Side-chain swaps in a minibinder against L-ectoine synthase

The surface this binder covers on L-ectoine synthase is mostly beta strand, with a few adjoining loop residues. It mixes glycines and small polar side chains with hydrophobic and charged ones, and the 90-residue minibinder lays its second and third helices across it. Every structure and effect described here is computed, and nothing rests on a binding measurement.

Target sequence: MIVRNFNDAKQTDRRVSADGWESVRLLLADDGMGFSFHITTIQAGASLTFEYKHHFESVYCISGTGSIEDLATGEVHKIEPGTMYALDKHDRHILSGGTELVLACCFNPPVTGQEVHRADGSYAPADEAA

Starting binder: GLVERMIREAQELAAYVLREFPFSEGEMPAQKQLFHLLEVFLRLMLKAEREMKKSGSRRRLASLRSDFEYWQGQAEATFAAIEKLTAANA

Predicted structure:
Amino acid sequence: MIVRNFNDAKQTDRRVSADGWESVRLLLADDGMGFSFHITTIQAGASLTFEYKHHFESVYCISGTGSIEDLATGEVHKIEPGTMYALDKHDRHILSGGTELVLACCFNPPVTGQEVHRADGSYAPADEAA
Amino acid sequence: GLVERMIREAQELAAYVLREFPFSEGEMPAQKQLFHLLEVFLRLMLKAEREMKKSGSRRRLASLRSDFEYWQGQAEATFAAIEKLTAANA
């Protein structure tokens, strides 16, 4: 059984941040679950392009309002508490905060915490980055 | 109408700001993305407005007004972000 508290994890290297967002990693690849689990916060007015070429991601909105644009289709969806979206085709997208967004994020296969963010908004897998 | 004028004005503002302000290589893509999103949200407002003109249903009008206001909030947040990034380079 693994138990981690968000506020405790936020005070450790499980917290990563960049301009406009932060992520607190509650599960990583080394935990052996087959997925990683993160709480991500998007600042109000921030817009971030992401593409996870090596992971599927499922996201649940805990709080706030925002939007996601599917860059393959140009479709735009509301994000509000209770909204879920899944990037089942490694979809390139723009994630935007209307207010501050707090999101629960699940990645499979899991992130290791060693991934390097590229300028195009992607993670390189840790084994490819090495 | 008014939202159509807002879209034209947003496009003219984008052309002016991106030409006249010395954004860095990293900032230029971010500013362009913000102007893209501003236009996207304004067009979603316009879509809701046009649908309201077609509808006679009180329930549908309330839903469309809610959509309009949602996208208006997104546009306002985006415009505030544009102002902040532009002011940092003024």

Each candidate is built from and compared with the parent sequence, meaning the best design so far.

The first candidate combines D67Y and A77N on helix 3. In the parent, D67 forms a salt bridge with target K78, and A77 rests against target G98. Predicted binding is much weaker, and the binder cannot be placed with confidence. Losing the charge pair or crowding the glycine could each be responsible.

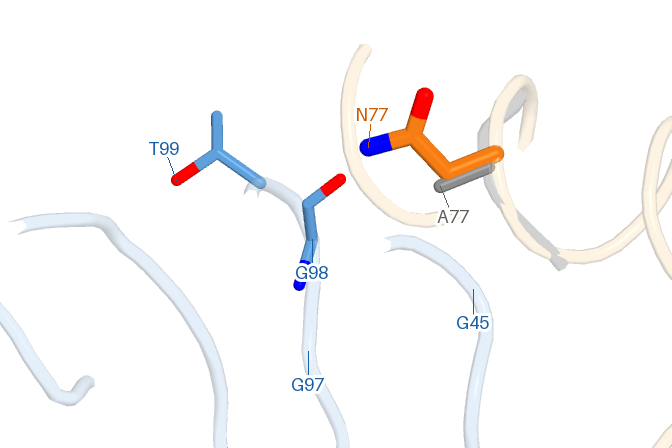
A77N is overlaid on the parent's pose near target G45, G97, G98 and T99, with the old side chain gray, the new one orange and target residues blue. Here and below, any dashes link polar atoms that lie close in one sampled model; only those that persist from model to model count as bonds in the text.

W71F changes a helix 3 tryptophan that lies against target V76 and K78. Predicted affinity falls sharply, and no reliable pose emerges. Phenylalanine is still aromatic, but its single ring probably covers too little of this patch.

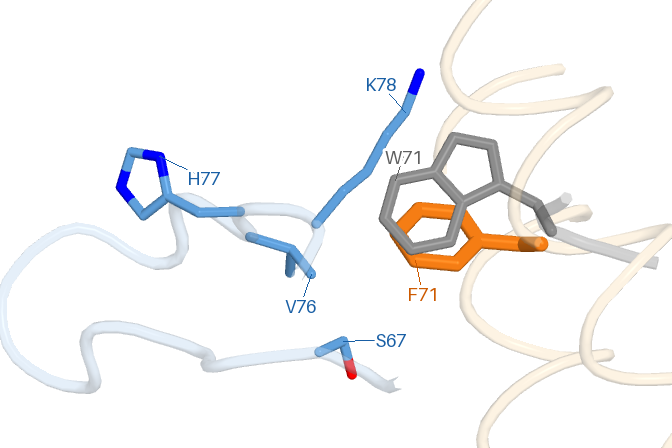
W71F is shown with target S67, V76, H77 and K78.

Next come V40L and Y70R together. V40, on helix 2, touches target V76. Y70, on helix 3, sits against target T65 and K78 and hydrogen bonds to the backbone of G66 and I79. The pair scores far below the parent. Its binding mode is uncertain, and this candidate alone cannot separate the swaps.

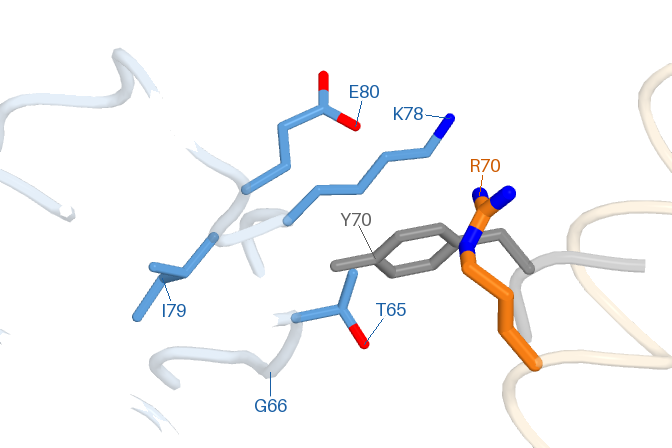
Y70R from the double swap is overlaid on the parent's pose beside target T65, G66, K78 and I79.

Y70R alone replaces the same tyrosine while keeping V40. Computed binding again goes down steeply, without a dependable pose, so the arginine is enough to cause a large loss. It removes the ring and may also put a positive charge uncomfortably near target K78.

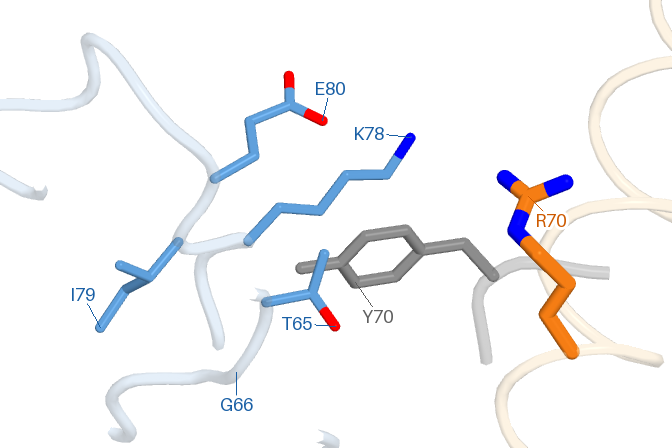
Y70R is laid onto the parent's pose with target T65, G66, K78 and E80.

Y70N puts a small, neutral amide in place of that ring and its backbone-binding hydroxyl. Predicted binding is far weaker, and the placement is again unclear. Charge repulsion cannot explain this one, which points to lost ring packing as the shared problem.

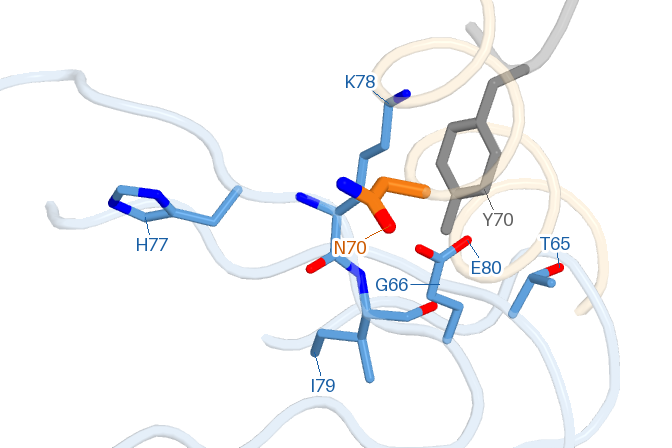
Y70N is superimposed on the parent's pose near target T65, G66, K78 and I79.

Another candidate pairs L44Q, at a helix 2 leucine touching target V76, with Y70F, at the tyrosine against target T65 and K78. Predicted affinity rises, and both swaps enter the parent sequence. Q44 still touches V76, while F70 keeps the ring contacts and gives up the backbone hydrogen bonds. Binder Q74 also gains a hydrogen bond to target T65. The hydroxyl appears dispensable, although neither swap can be credited separately.

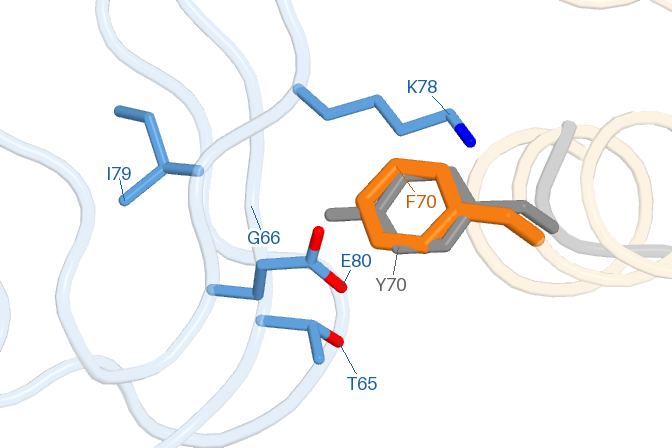
Y70F is shown among target T65, G66, K78 and I79.

Q74M alters the helix 3 glutamine that now contacts target G66 and hydrogen bonds to T65 and the G98 backbone. Predicted binding is about the same, so the parent stays. M74 lies against target G66, S96 and G98, and this broader packing may make up for the missing hydrogen bonds.

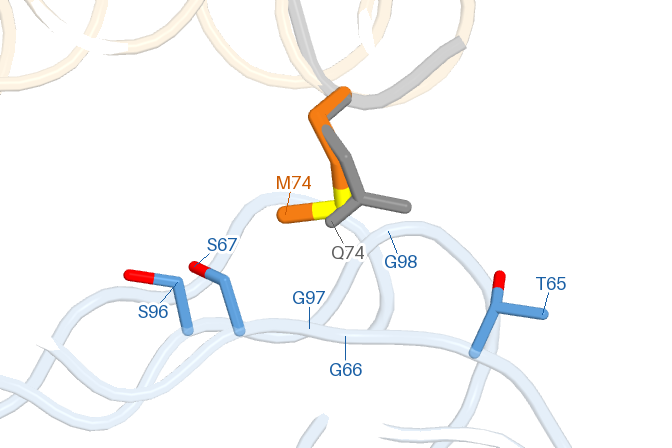
Q74M appears with target T65, G66, S96 and G98.

The same Q74M swap is then combined with K53E, at a helix 2 lysine that has no persistent target contact. This candidate scores roughly level with the parent and is not kept. M74 packs as before and E53 makes no lasting contact either, which probably explains why the charge reversal matters so little.

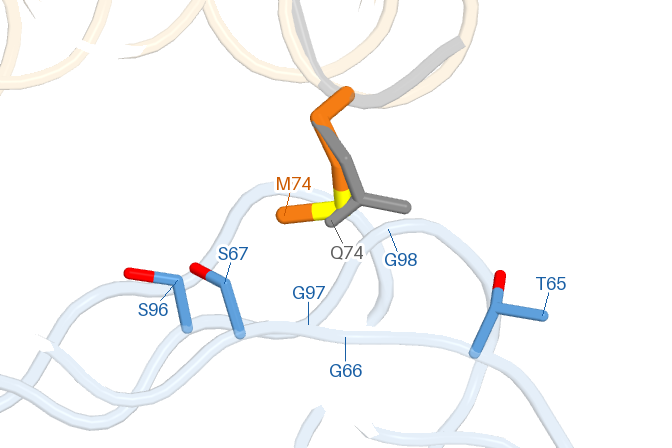
Q74M, from the candidate with K53E, is shown near target T65, G66, S96 and G98.

Q44E and Q74R place charges at the glutamine touching target V76 and the one bonded to target T65. Computed binding goes down a long way. E44 still meets V76, and R74 contacts target G66 and G98 and hydrogen bonds to S67. However, binder A77 and A81 lose their respective contacts with target G98 and G45. The long arginine may lift that end of helix 3, or glutamate may be costly to shield from water beside a valine.

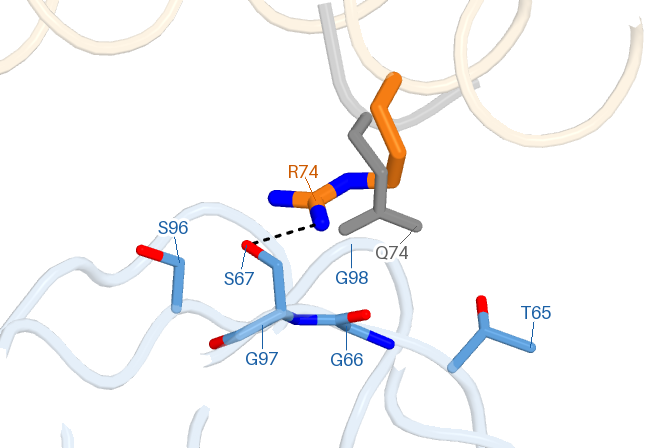
Q74R is drawn with target T65, G66, S67 and G98.

F41A trims a helix 2 ring that rests on target S67 to a methyl group. Predicted affinity falls greatly, leaving no trustworthy pose. The ring likely fills space between the proteins that alanine cannot.

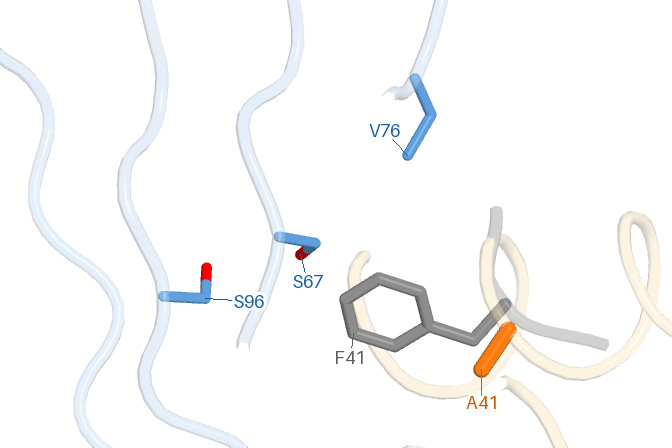
F41A is shown beside target S67, V76 and S96.

F41S exchanges the same ring over target S67 for a small polar side chain. It scores far below the parent. S41 makes no stable contact, and its neighbors rearrange: binder L37 shifts from target I94 to S96, Q44 leaves target V76, Q33 trades a hydrogen bond to target S47 for packing, and Q74 gains a bond to target S67. This suggests that F41 helps seat the whole helix.

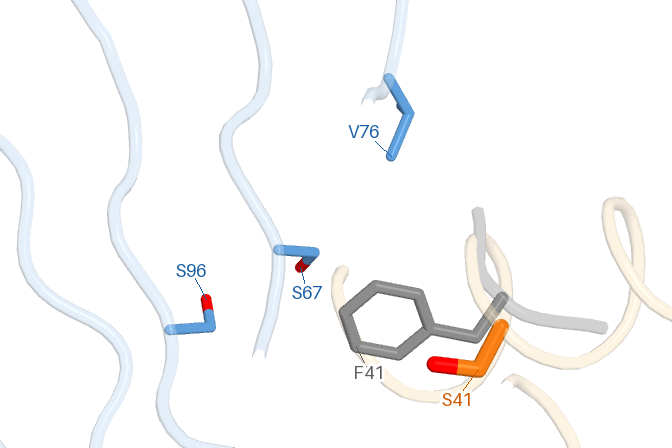
F41S appears next to target S67, V76 and S96.

F70L substitutes a branched aliphatic side chain for the ring against target T65 and K78. Predicted binding is much weaker. L70 still reaches both residues, but binder Q74 moves its hydrogen bond from target T65 to S67 and settles against G98, while binder A77 and A81 lose their contacts. A flat ring may position helix 3 in a way leucine cannot.

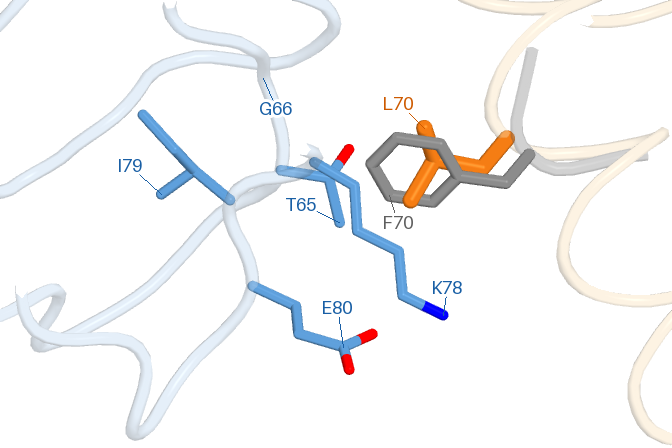
F70L is shown with target T65, G66, K78 and I79.

With F70M, a flexible chain takes the ring's place beside target T65 and K78. Computed binding goes down heavily. M70 retains only K78, and binder Q74 again switches from target T65 to S67. Binder Q33 also loses a hydrogen bond to target S47, and Q44 loses target V76. Hydrophobicity without the ring's shape seems insufficient.

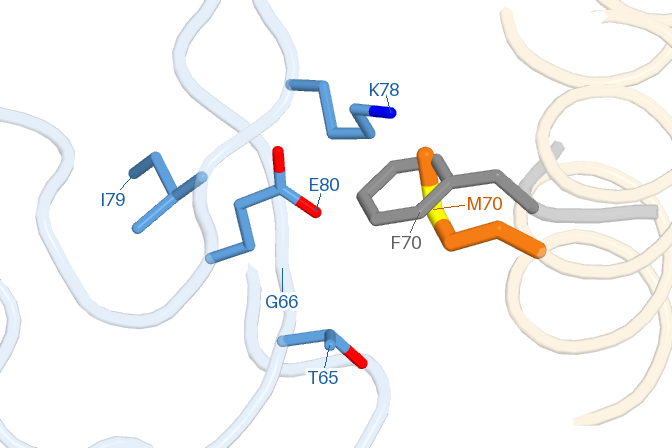
F70M is drawn near target T65, G66, K78 and I79.

H36R and F70L together change a helix 2 histidine, which touches and hydrogen bonds to target E69, and the ring on target T65 and K78. Predicted affinity falls. R36 forms a salt bridge with E69 and L70 keeps the ring's partners, but binder F41 leaves target S67, and hydrogen bonds from Q33 to target S47 and Q74 to target T65 disappear. The drop is smaller than with F70L alone, so the salt bridge may compensate in part.

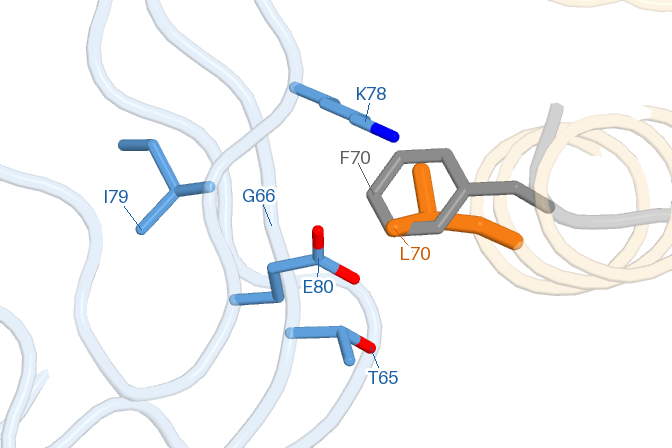
F70L, from the candidate with H36R, appears with target T65, G66, K78 and I79.

W71D puts a short acid where the parent's tryptophan spans target S67, V76, H77 and K78. The candidate scores far below the parent, with no well-defined pose. Any attraction to K78 apparently cannot replace the broad surface of the indole.

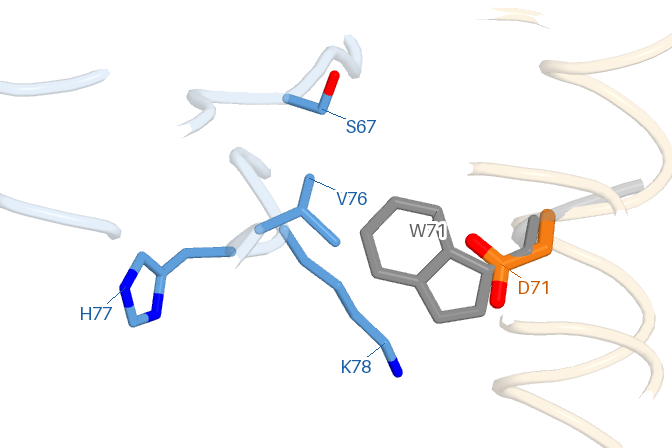
W71D is overlaid on the parent's pose with target S67, V76, H77 and K78.

L34N replaces a helix 2 leucine that only grazes target G45 and S47. Predicted binding is stronger, and the swap is kept. N34 merely brushes S47, so the contacts do not explain the gain. A polar side chain may simply suit this edge of the interface.

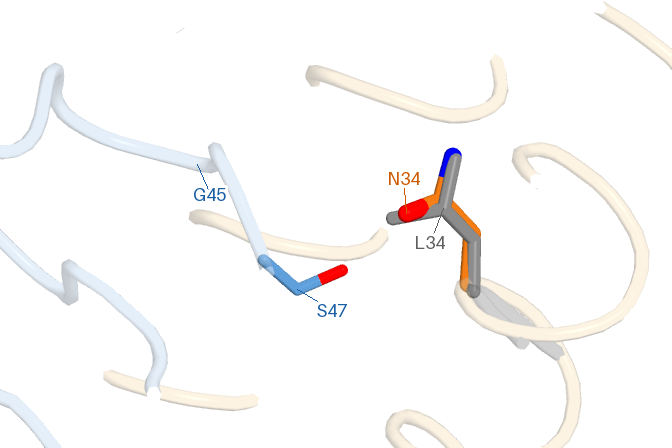
L34N is shown beside target G45 and S47.

The best design overall carries L34N, L44Q and Y70F. It scores far above the starting binder, and its interface is predicted with confidence.

Best sequence: GLVERMIREAQELAAYVLREFPFSEGEMPAQKQNFHLLEVFLRQMLKAEREMKKSGSRRRLASLRSDFEFWQGQAEATFAAIEKLTAANA

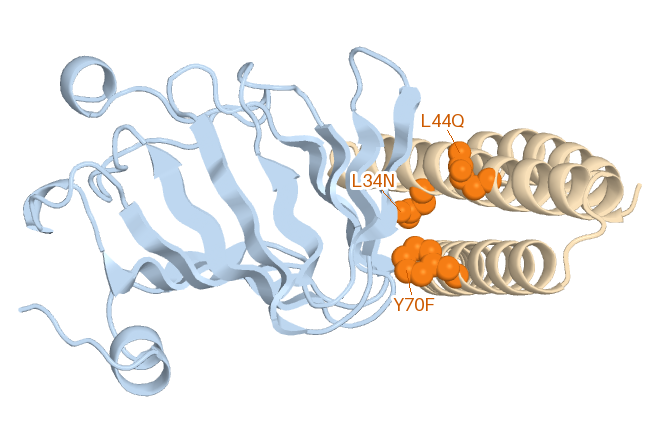
The whole complex has the target in pale blue and the binder in pale orange, with N34, Q44 and F70 as orange spheres.

Against this target, the predictions favor an aromatic core on the binder: F41 over target S67, F70 against T65 and K78, and W71 across S67, V76, H77 and K78. Around it, the best design keeps polar links from Q33 to target S47 and T49, H36 to E69, and D67 to K78. Binder L37 covers target I94, V40 and Q44 meet V76, and the small A77 and A81 fit against target glycines, though none of these surrounding positions is varied alone.

Elsewhere on the binder, the predictions prefer asparagine to leucine at 34, accept glutamine or methionine at 74, and disfavor the paired charges E44 and R74, as well as D67Y combined with A77N. Above all, they favor keeping the rings, so avoid shrinking F41 or W71 or putting a nonaromatic side chain at 70.